# Editing a nanobody against a DUF302 protein

The target, a DUF302 domain-containing protein from Mycenaceae: MSQKTITAHTLQLVTFRTTLPTSEVISRLDKELGKHTTPGVSGLQQSTSSKENFEAYLNSAAGPSGFLYFNEFNHGAWMQLFSSPSKGVVYVIGNPLIAETMLRHDMQAGLNIPPRLMILEKKDGQGTEVVYHLPSSVIALGDDQSLRDAAEALDRKIEQLVERIAAAV

The starting nanobody (VHH) binder: EVQLVESGGGLVQPGGSLRLSCAASGYTFSSALLGWYRQAPGKGREFVAAIRGDGYANYADSVKGRFTISRDNSKNTVYLQMNSLRAEDTAVYYCAAFVNKGGFKEYWGQGTQVTVSS

In silico complex, binder last:
């Protein structure tokens, strides 16, 4: 018989609000991630590349944020079939070399790696919310200071990315 | 078939300059990452510089300020301008292309020797 344990943790939800339309925020995000100007990371682990080539690619492809494009789930697109006009897309972003700084200390951190970033149209249709779980609040759950330091470094990187893509002139 | 052909290597004195070129064929590379990597005798391959389809470039710390990567998408060619060359820049320089062609693919040239000798 399996055993079940439930442990409660408090996460922190971060929201940035901007007057920019969702299309502009997404355009800036795509550029930051190199979504259309690199092969991204899809299928990278299935490559015959050595560790040397894996690291070389990731270090050479990452933009100023250090992040690359993994995937997206465009909930707004399919929710229109249910007469829901709101735009909302979840991006999966990250860099395996950043992830390794946390996973070396706790593989369970992988539940919240790579981080997800929600680009959401405001309910009044006048601007955009960028929403994410603060990485340290969902990754650094115990007493491991090295894991906490790495997760807090990730906190700063995501905040800097979001500030750039959400900045109104 | 994707092919990468390097040129421009040679022997140069310290402080000198060389310009490497890499002609890429067999694919439309506007969405590719193109780059230069080098390998000195007895060492692993190291990153030198890379450039995205939109011109965003990354450099290794050891070459920042001395090397410049550029690309000409109309010619599918990537260049590495190497200035203020030092003995430690001696290596075989490889052109690389990273693409999504039915999945992630990497292609490498055969390399061109750069020798910096006083």
């Amino acid at each position: 018989m399996s055993q079940k344990t439930i442990t409660a943790h408090t996460l922190q939800l971060v929201t940035f609000r901007t007057t920019l339309p969702t299309s502009e925020v997404i355009s800036r995000l795509d550029k930051e991630l190199g979504k259309h100007t690199t092969p991204g990371v899809s299928g990278l682990q299935q490559s015959t590349s050595s560790k040397e080539n894996f690291e070389a690619y990731l270090n050479s492809a990452a933009g100023p944020s250090g992040f690359l494009y993994f995937n997206e789930f465009n909930h707004g697109a399919w929710m229109q079939l249910f007469s829901s006009p709101s735009k909302g897309v979840v991006y999966v972003i990250g860099n395996p070399l950043i992830a390794e700084t946390m996973l070396r200390h706790d593989m369970q951190a992988g539940l919240n790696i790579p981080p997800r970033l929600m680009i959401l149209e405001k309910k009044d249709g006048q601007g955009t919310e960028v929403v994410y779980h603060l990485p340290s609040s969902v990754i650094a759950l115990g007493d491991d200071q090295s894991l906490r330091d790495a997760a807090e470094a990730l906190d700063r990187k995501i905040e800097q990315l979001v500030e750039r893509i959400a900045a109104a002139v | 078939e994707v092919q990468l052909v390097e040129s421009g290597g040679g022997l140069v004195q310290p402080g000198g300059s060389l310009r490497l070129s890499c002609a890429a064929s067999g694919y439309t590379f506007s969405s590719a990452l193109l780059g230069w990597y080098r390998q000195a005798p007895g060492k692993g391959r190291e990153f030198v510089a890379a450039i995205r389809g939109d011109g965003y470039a990354n450099y290794a710390d050891s070459v920042k300020g001395r090397f410049t990567i550029s690309r000409d998408n109309s010619k599918n060619t990537v260049y590495l301008q190497m200035n203020s060359l030092r003995a430690e820049d001696t290596a075989v320089y490889y052109c690389a292309a990273f693409v999504n062609k039915g999945g992630f693919k990497e292609y490498w040239g055969q390399g061109t020797q750069v020798t910096v000798s006083s």

The site spans target residues 31 to 64, where a loop around Pro39 adjoins a helix carrying Tyr57 and Ser60. Nanobody numbering is sequential, not Kabat or IMGT.

No binding was measured; every structure and outcome here is a computer prediction. Each design makes replacements in the parent sequence, the best binder so far.

## Design 1

Is the Phe104→Trp variant predicted to be a tighter or a looser binder than the parent sequence? Neither; its modelled affinity is about the same. In CDR3, Phe104 rests against target Pro39, Gly43, Leu44, Ser47 and Tyr57. Tryptophan keeps all but Gly43, suggesting that either aromatic suits this patch. The parent sequence stands.

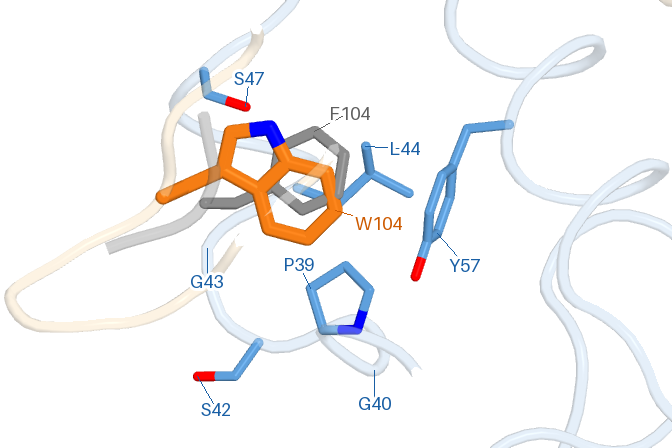
Phe104→Trp near target Pro39, Leu44 and Tyr57, with the old side chain gray, the new one orange and target residues blue. The close-ups each come from a single predicted structure, whose polar contacts are dashed; a bond that most other predictions lack is treated as absent in the text.

## Design 2

True or false: Ala57→Thr changes predicted binding very little. False; it improves. Neither residue at this CDR2 position touches the target consistently. Elsewhere, binder Phe47 gains contact with target Asn59, while backbone hydrogen bonds to target Thr37 and Thr38 disappear. These shifts do not clearly explain the gain. Thr57 joins the parent sequence.

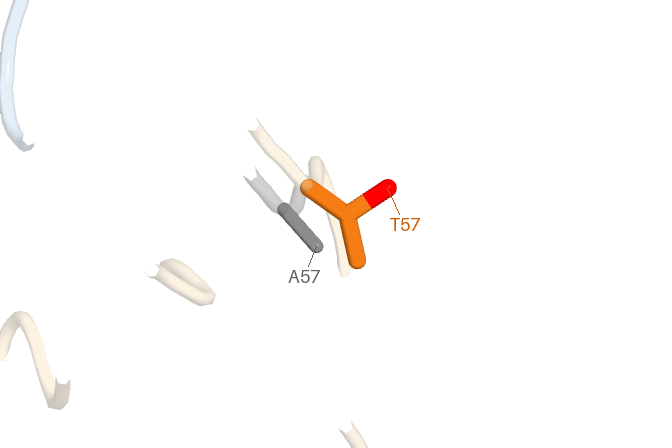
Ala57→Thr, with no target residue near enough to draw.

## Design 3

Is the Arg52→Asn variant predicted to bind more strongly? No, it appears to bind far more weakly. From CDR2, Arg52 hydrogen-bonds to the backbone of target Lys31, Glu32 and Ala61 and lies against Thr37 and Thr38. With asparagine, no reliable bound arrangement emerges; it is probably too short to bridge those groups. Arginine stays.

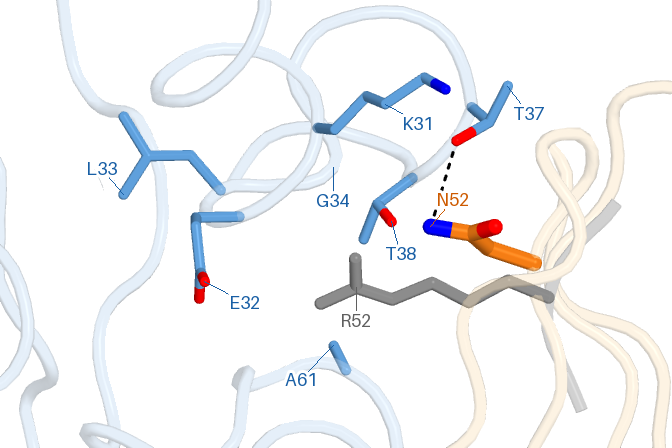
Arg52→Asn near target Lys31, Glu32, Thr38 and Ala61.

## Design 4

Good or bad for predicted binding: Arg52→Asn together with Asn100→Met? Very bad. In the parent sequence, CDR3's Asn100 touches target Pro39, but this variant cannot be placed on the target with confidence. Arg52→Asn alone does the same, so we learn only that methionine does not rescue it. Neither is kept.

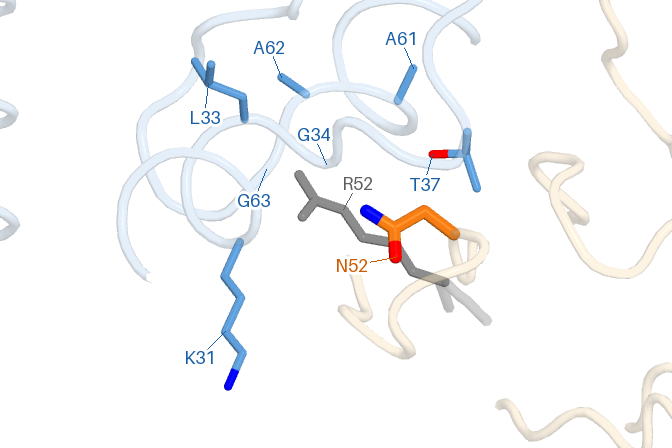
Arg52→Asn in the double variant, near target Lys31, Thr37 and Ala61.

## Design 5

Does Arg52→Ala give a tighter or a looser binder in the model? Looser. Alanine touches only target Thr37 and has no side-chain hydrogen-bond donor. Binder Tyr56 also leaves target Gly63 and Pro64. New hydrogen bonds from binder Arg45 and Asn100 apparently cannot compensate, and the replacement is dropped.

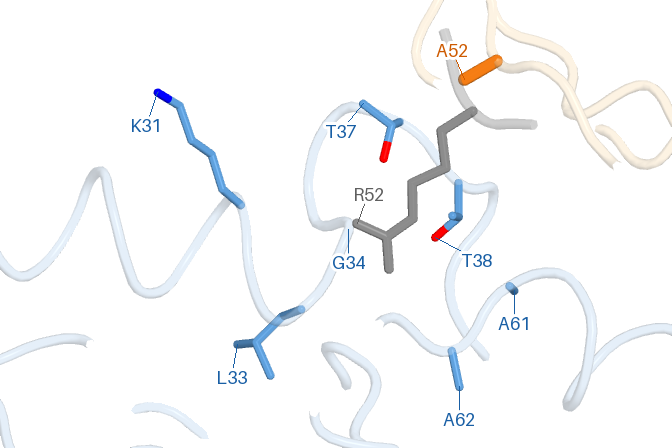
Arg52→Ala near target Lys31, Thr37, Thr38 and Ala61.

## Design 6

True or false: Gly53→Ala makes little difference to computed binding. False; binding improves. Both residues only graze target Thr37, but in the binder's framework Arg45 gains a hydrogen bond to target Asn53, and Trp108 meets target Ala56. Alanine is less flexible than glycine and may steady CDR2. It enters the parent sequence.

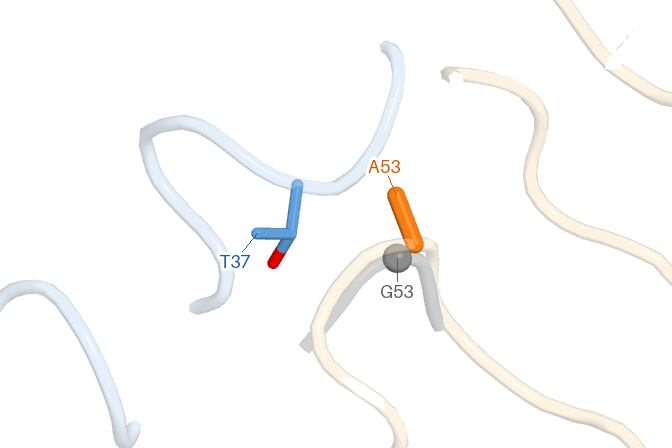
Gly53→Ala beside target Thr37.

## Design 7

Is the variant with Arg52→Met and Tyr56→Ile predicted to bind more strongly? No, much more weakly. Methionine preserves contact with target Thr37 and Thr38 but makes none of arginine's hydrogen bonds. Isoleucine, also in CDR2, keeps target Pro64 and adds Lys31. The missing bonds are a likely cause, though the two replacements cannot be separated. Both are discarded.

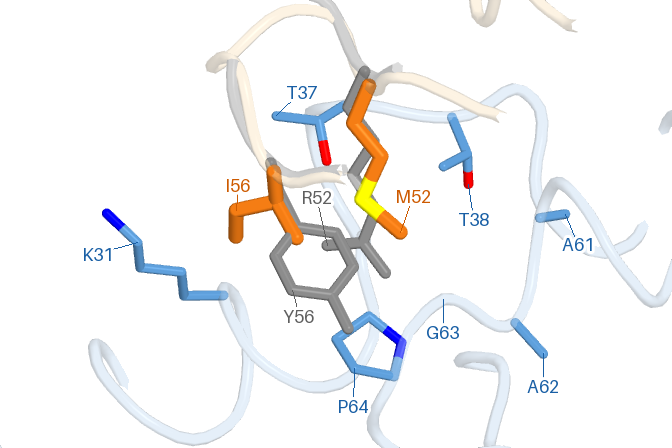
Arg52→Met and Tyr56→Ile near target Lys31, Thr37, Thr38 and Pro64.

## Design 8

Is Phe104→Gly good or bad for modelled binding? Bad. In this parent sequence the ring covers target Pro39, Gly43 and Tyr57, whereas glycine merely brushes Ser42 and Gln46. Removing the side chain probably leaves that largely nonpolar patch uncovered. Phenylalanine stays.

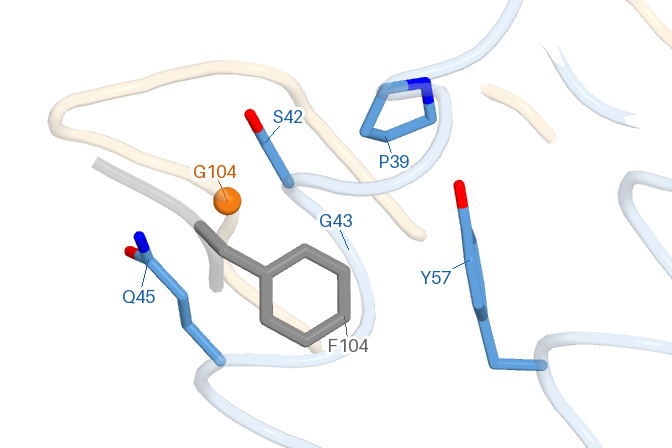
Phe104→Gly near target Pro39, Ser42, Gly43 and Tyr57.

## Design 9

Is Phe104→Ser expected to tighten or loosen binding? It loosens it greatly. Serine makes only glancing contact with target Pro39, Ser42 and Gly43 and misses Tyr57, while binder Trp108 loses target Ala56. A small polar group seems a poor substitute for the ring, and it is not retained.

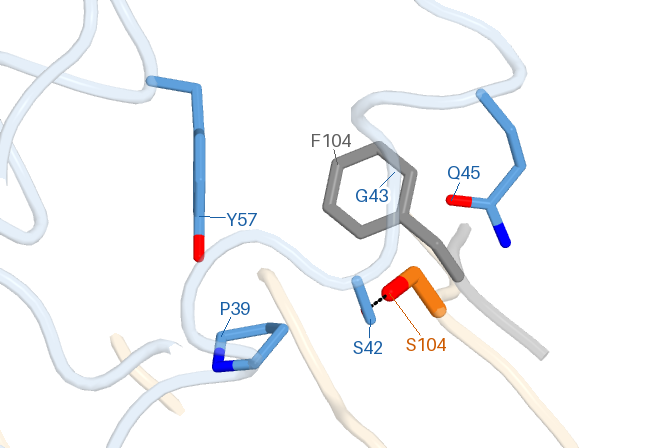
Phe104→Ser near target Pro39, Ser42, Gly43 and Tyr57.

## Design 10

True or false: Leu33→Val changes predicted binding very little. True. In CDR1, leucine touches target Pro39, Tyr57, Ser60 and Ala61. The shorter valine keeps the last two and trades the others for Thr38, so this position seems to tolerate a smaller hydrophobic residue. The parent sequence keeps leucine.

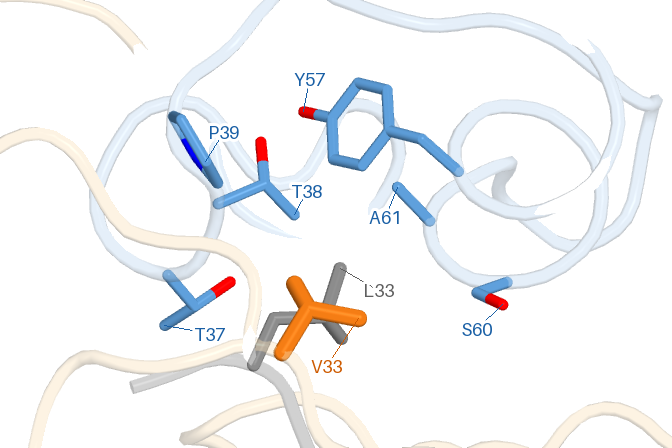
Leu33→Val near target Thr38, Pro39, Tyr57, Ser60 and Ala61.

## Design 11

Is the variant with Ala53→Pro and Asn100→Arg predicted to bind more strongly? Yes, it appears to. Proline settles against target Thr37, which alanine only skims. Where asparagine simply touches target Pro39, arginine lies against both Pro39 and Ser42 and hydrogen-bonds to their backbone. A stiffer CDR2, a longer reach from CDR3, or both could be responsible. Both replacements carry forward.

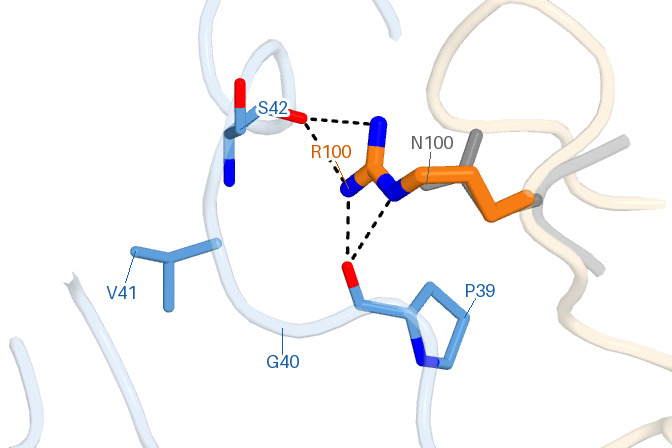
Asn100→Arg beside target Pro39, Gly40, Val41 and Ser42.

## Design 12

Good or bad for computed binding: Arg100→Lys? Neither. Lysine stays against target Pro39 but gives up the Ser42 contact and both hydrogen bonds. Those bonds therefore look dispensable, at least with another long, positive side chain in place. The parent sequence is unchanged.

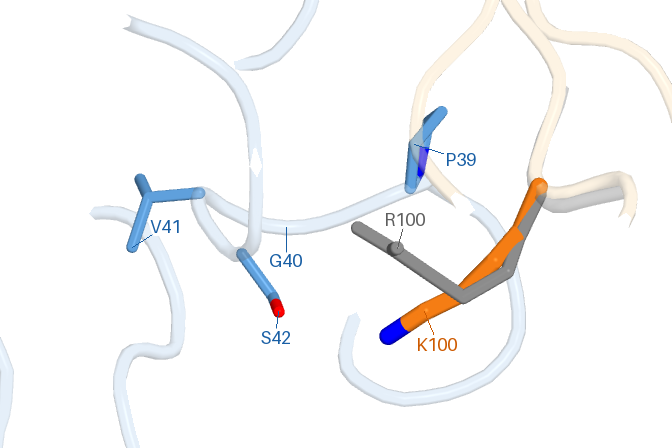
Arg100→Lys beside target Pro39 and Ser42.

## Design 13

Is the Arg52→Lys variant modelled as a tighter or a looser binder? Looser. Lysine still touches target Thr37 and Thr38 and bonds to the Ala61 backbone, but loses the bonds to Lys31 and Glu32. Positive charge alone seems insufficient; arginine's broad guanidinium group can reach more backbone oxygens at once. Arginine remains.

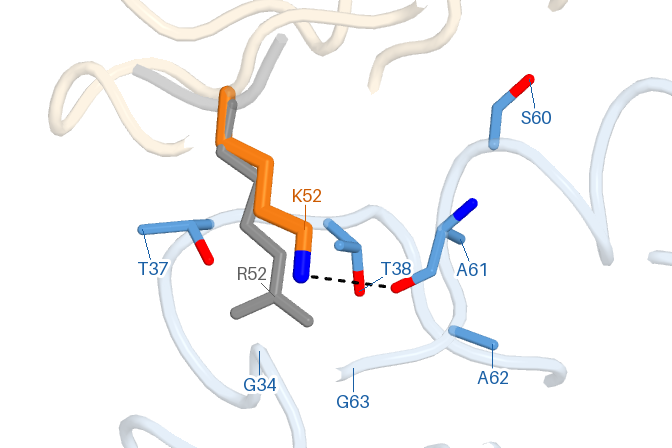
Arg52→Lys near target Thr37, Thr38 and Ala61.

## Design 14

True or false: in the current parent sequence, Arg52→Asn changes predicted binding very little. False; it deteriorates sharply. This time a bound arrangement emerges, but asparagine touches only target Thr37, without arginine's hydrogen bonds. The gains made elsewhere apparently cannot cover that loss, so arginine stays.

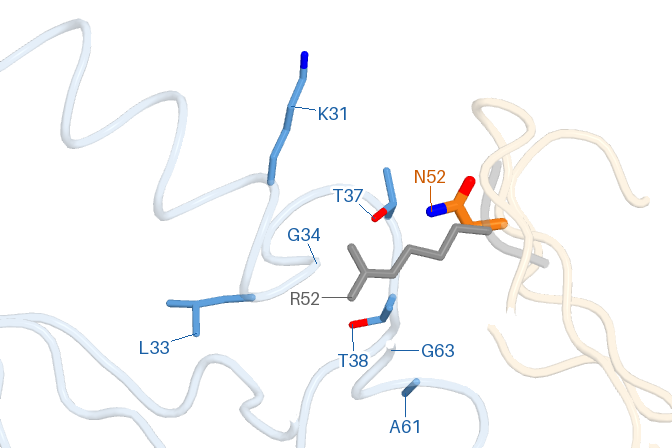
Arg52→Asn near target Lys31, Thr37, Thr38 and Ala61.

## Design 15

Is the variant with Asp54→His and Val99→Met predicted to bind more strongly? No, it appears far weaker. In CDR2, histidine touches target Thr37 as aspartate does; in CDR3, methionine, like valine, hardly reaches target Pro39. Binder Tyr56 loses target Gly63, but it also does so in design 12 at no evident cost. The contacts leave the drop unexplained, and neither replacement can be singled out. Both are set aside.

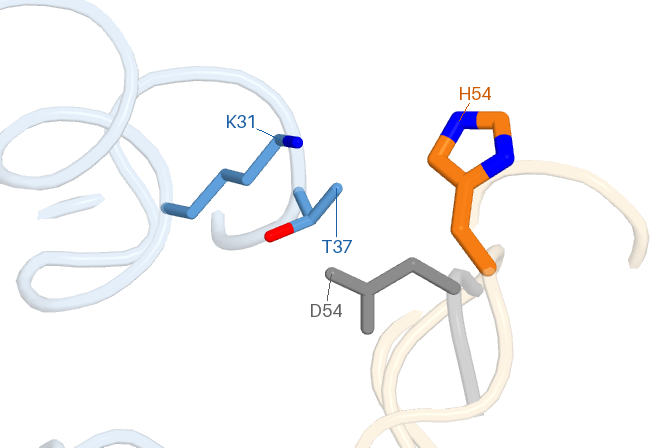
Asp54→His near target Lys31 and Thr37.

## Design 16

Is Phe104→Leu good or bad for predicted binding? Bad. Leucine keeps target Pro39 and Tyr57 but loses Leu44 and Ser47, and its backbone hydrogen bond shifts from target Ser47 to Ser42. Binder Arg100 also lets go of target Ser42. Being hydrophobic seems insufficient without the breadth of a ring. Phenylalanine is retained.

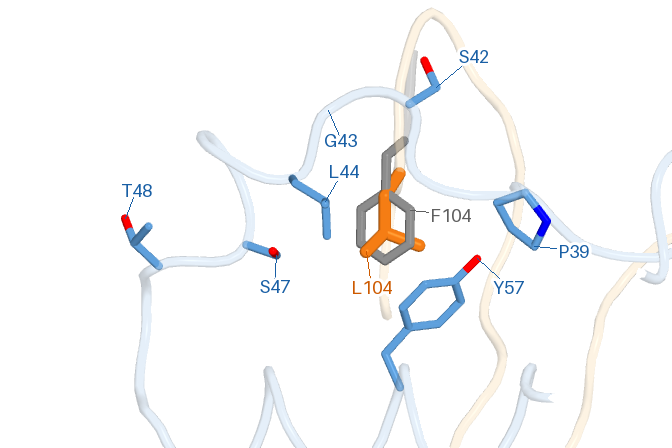
Phe104→Leu near target Pro39, Leu44, Ser47 and Tyr57.

## What this target wants

The best overall is design 11, predicted to bind far better than the starting nanobody through Gly53→Pro (by way of alanine), Ala57→Thr and Asn100→Arg.

Its sequence: EVQLVESGGGLVQPGGSLRLSCAASGYTFSSALLGWYRQAPGKGREFVAAIRPDGYTNYADSVKGRFTISRDNSKNTVYLQMNSLRAEDTAVYYCAAFVRKGGFKEYWGQGTQVTVSS

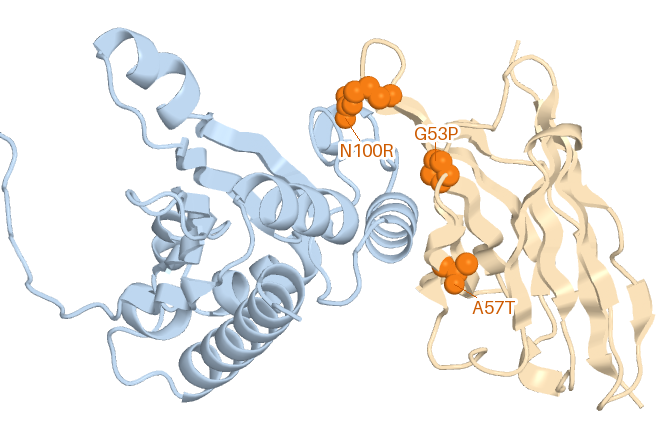
The final complex, with the target pale blue, the binder pale orange and side chains that differ from the start as orange spheres.

The predictions favor two anchors on the binder. One is arginine at 52, bridging the backbone of target Lys31, Glu32 and Ala61. The other is a large aromatic at 104, phenylalanine or tryptophan, against target Pro39, Leu44 and Tyr57.

Around these, they favor threonine at binder position 57, alanine over glycine at 53, and better still proline at 53 paired with arginine or lysine at 100, beside target Pro39. Leucine or valine serves at binder position 33, facing target Ser60 and Ala61. Binder framework residues Tyr37, Arg45, Phe47 and Trp108 line the target helix from Glu52 to Ser60, though none is tested by replacement.

The predictions argue against giving up the binder's Arg52, even for lysine, against glycine, serine or leucine at 104, and against combining His54 with Met99.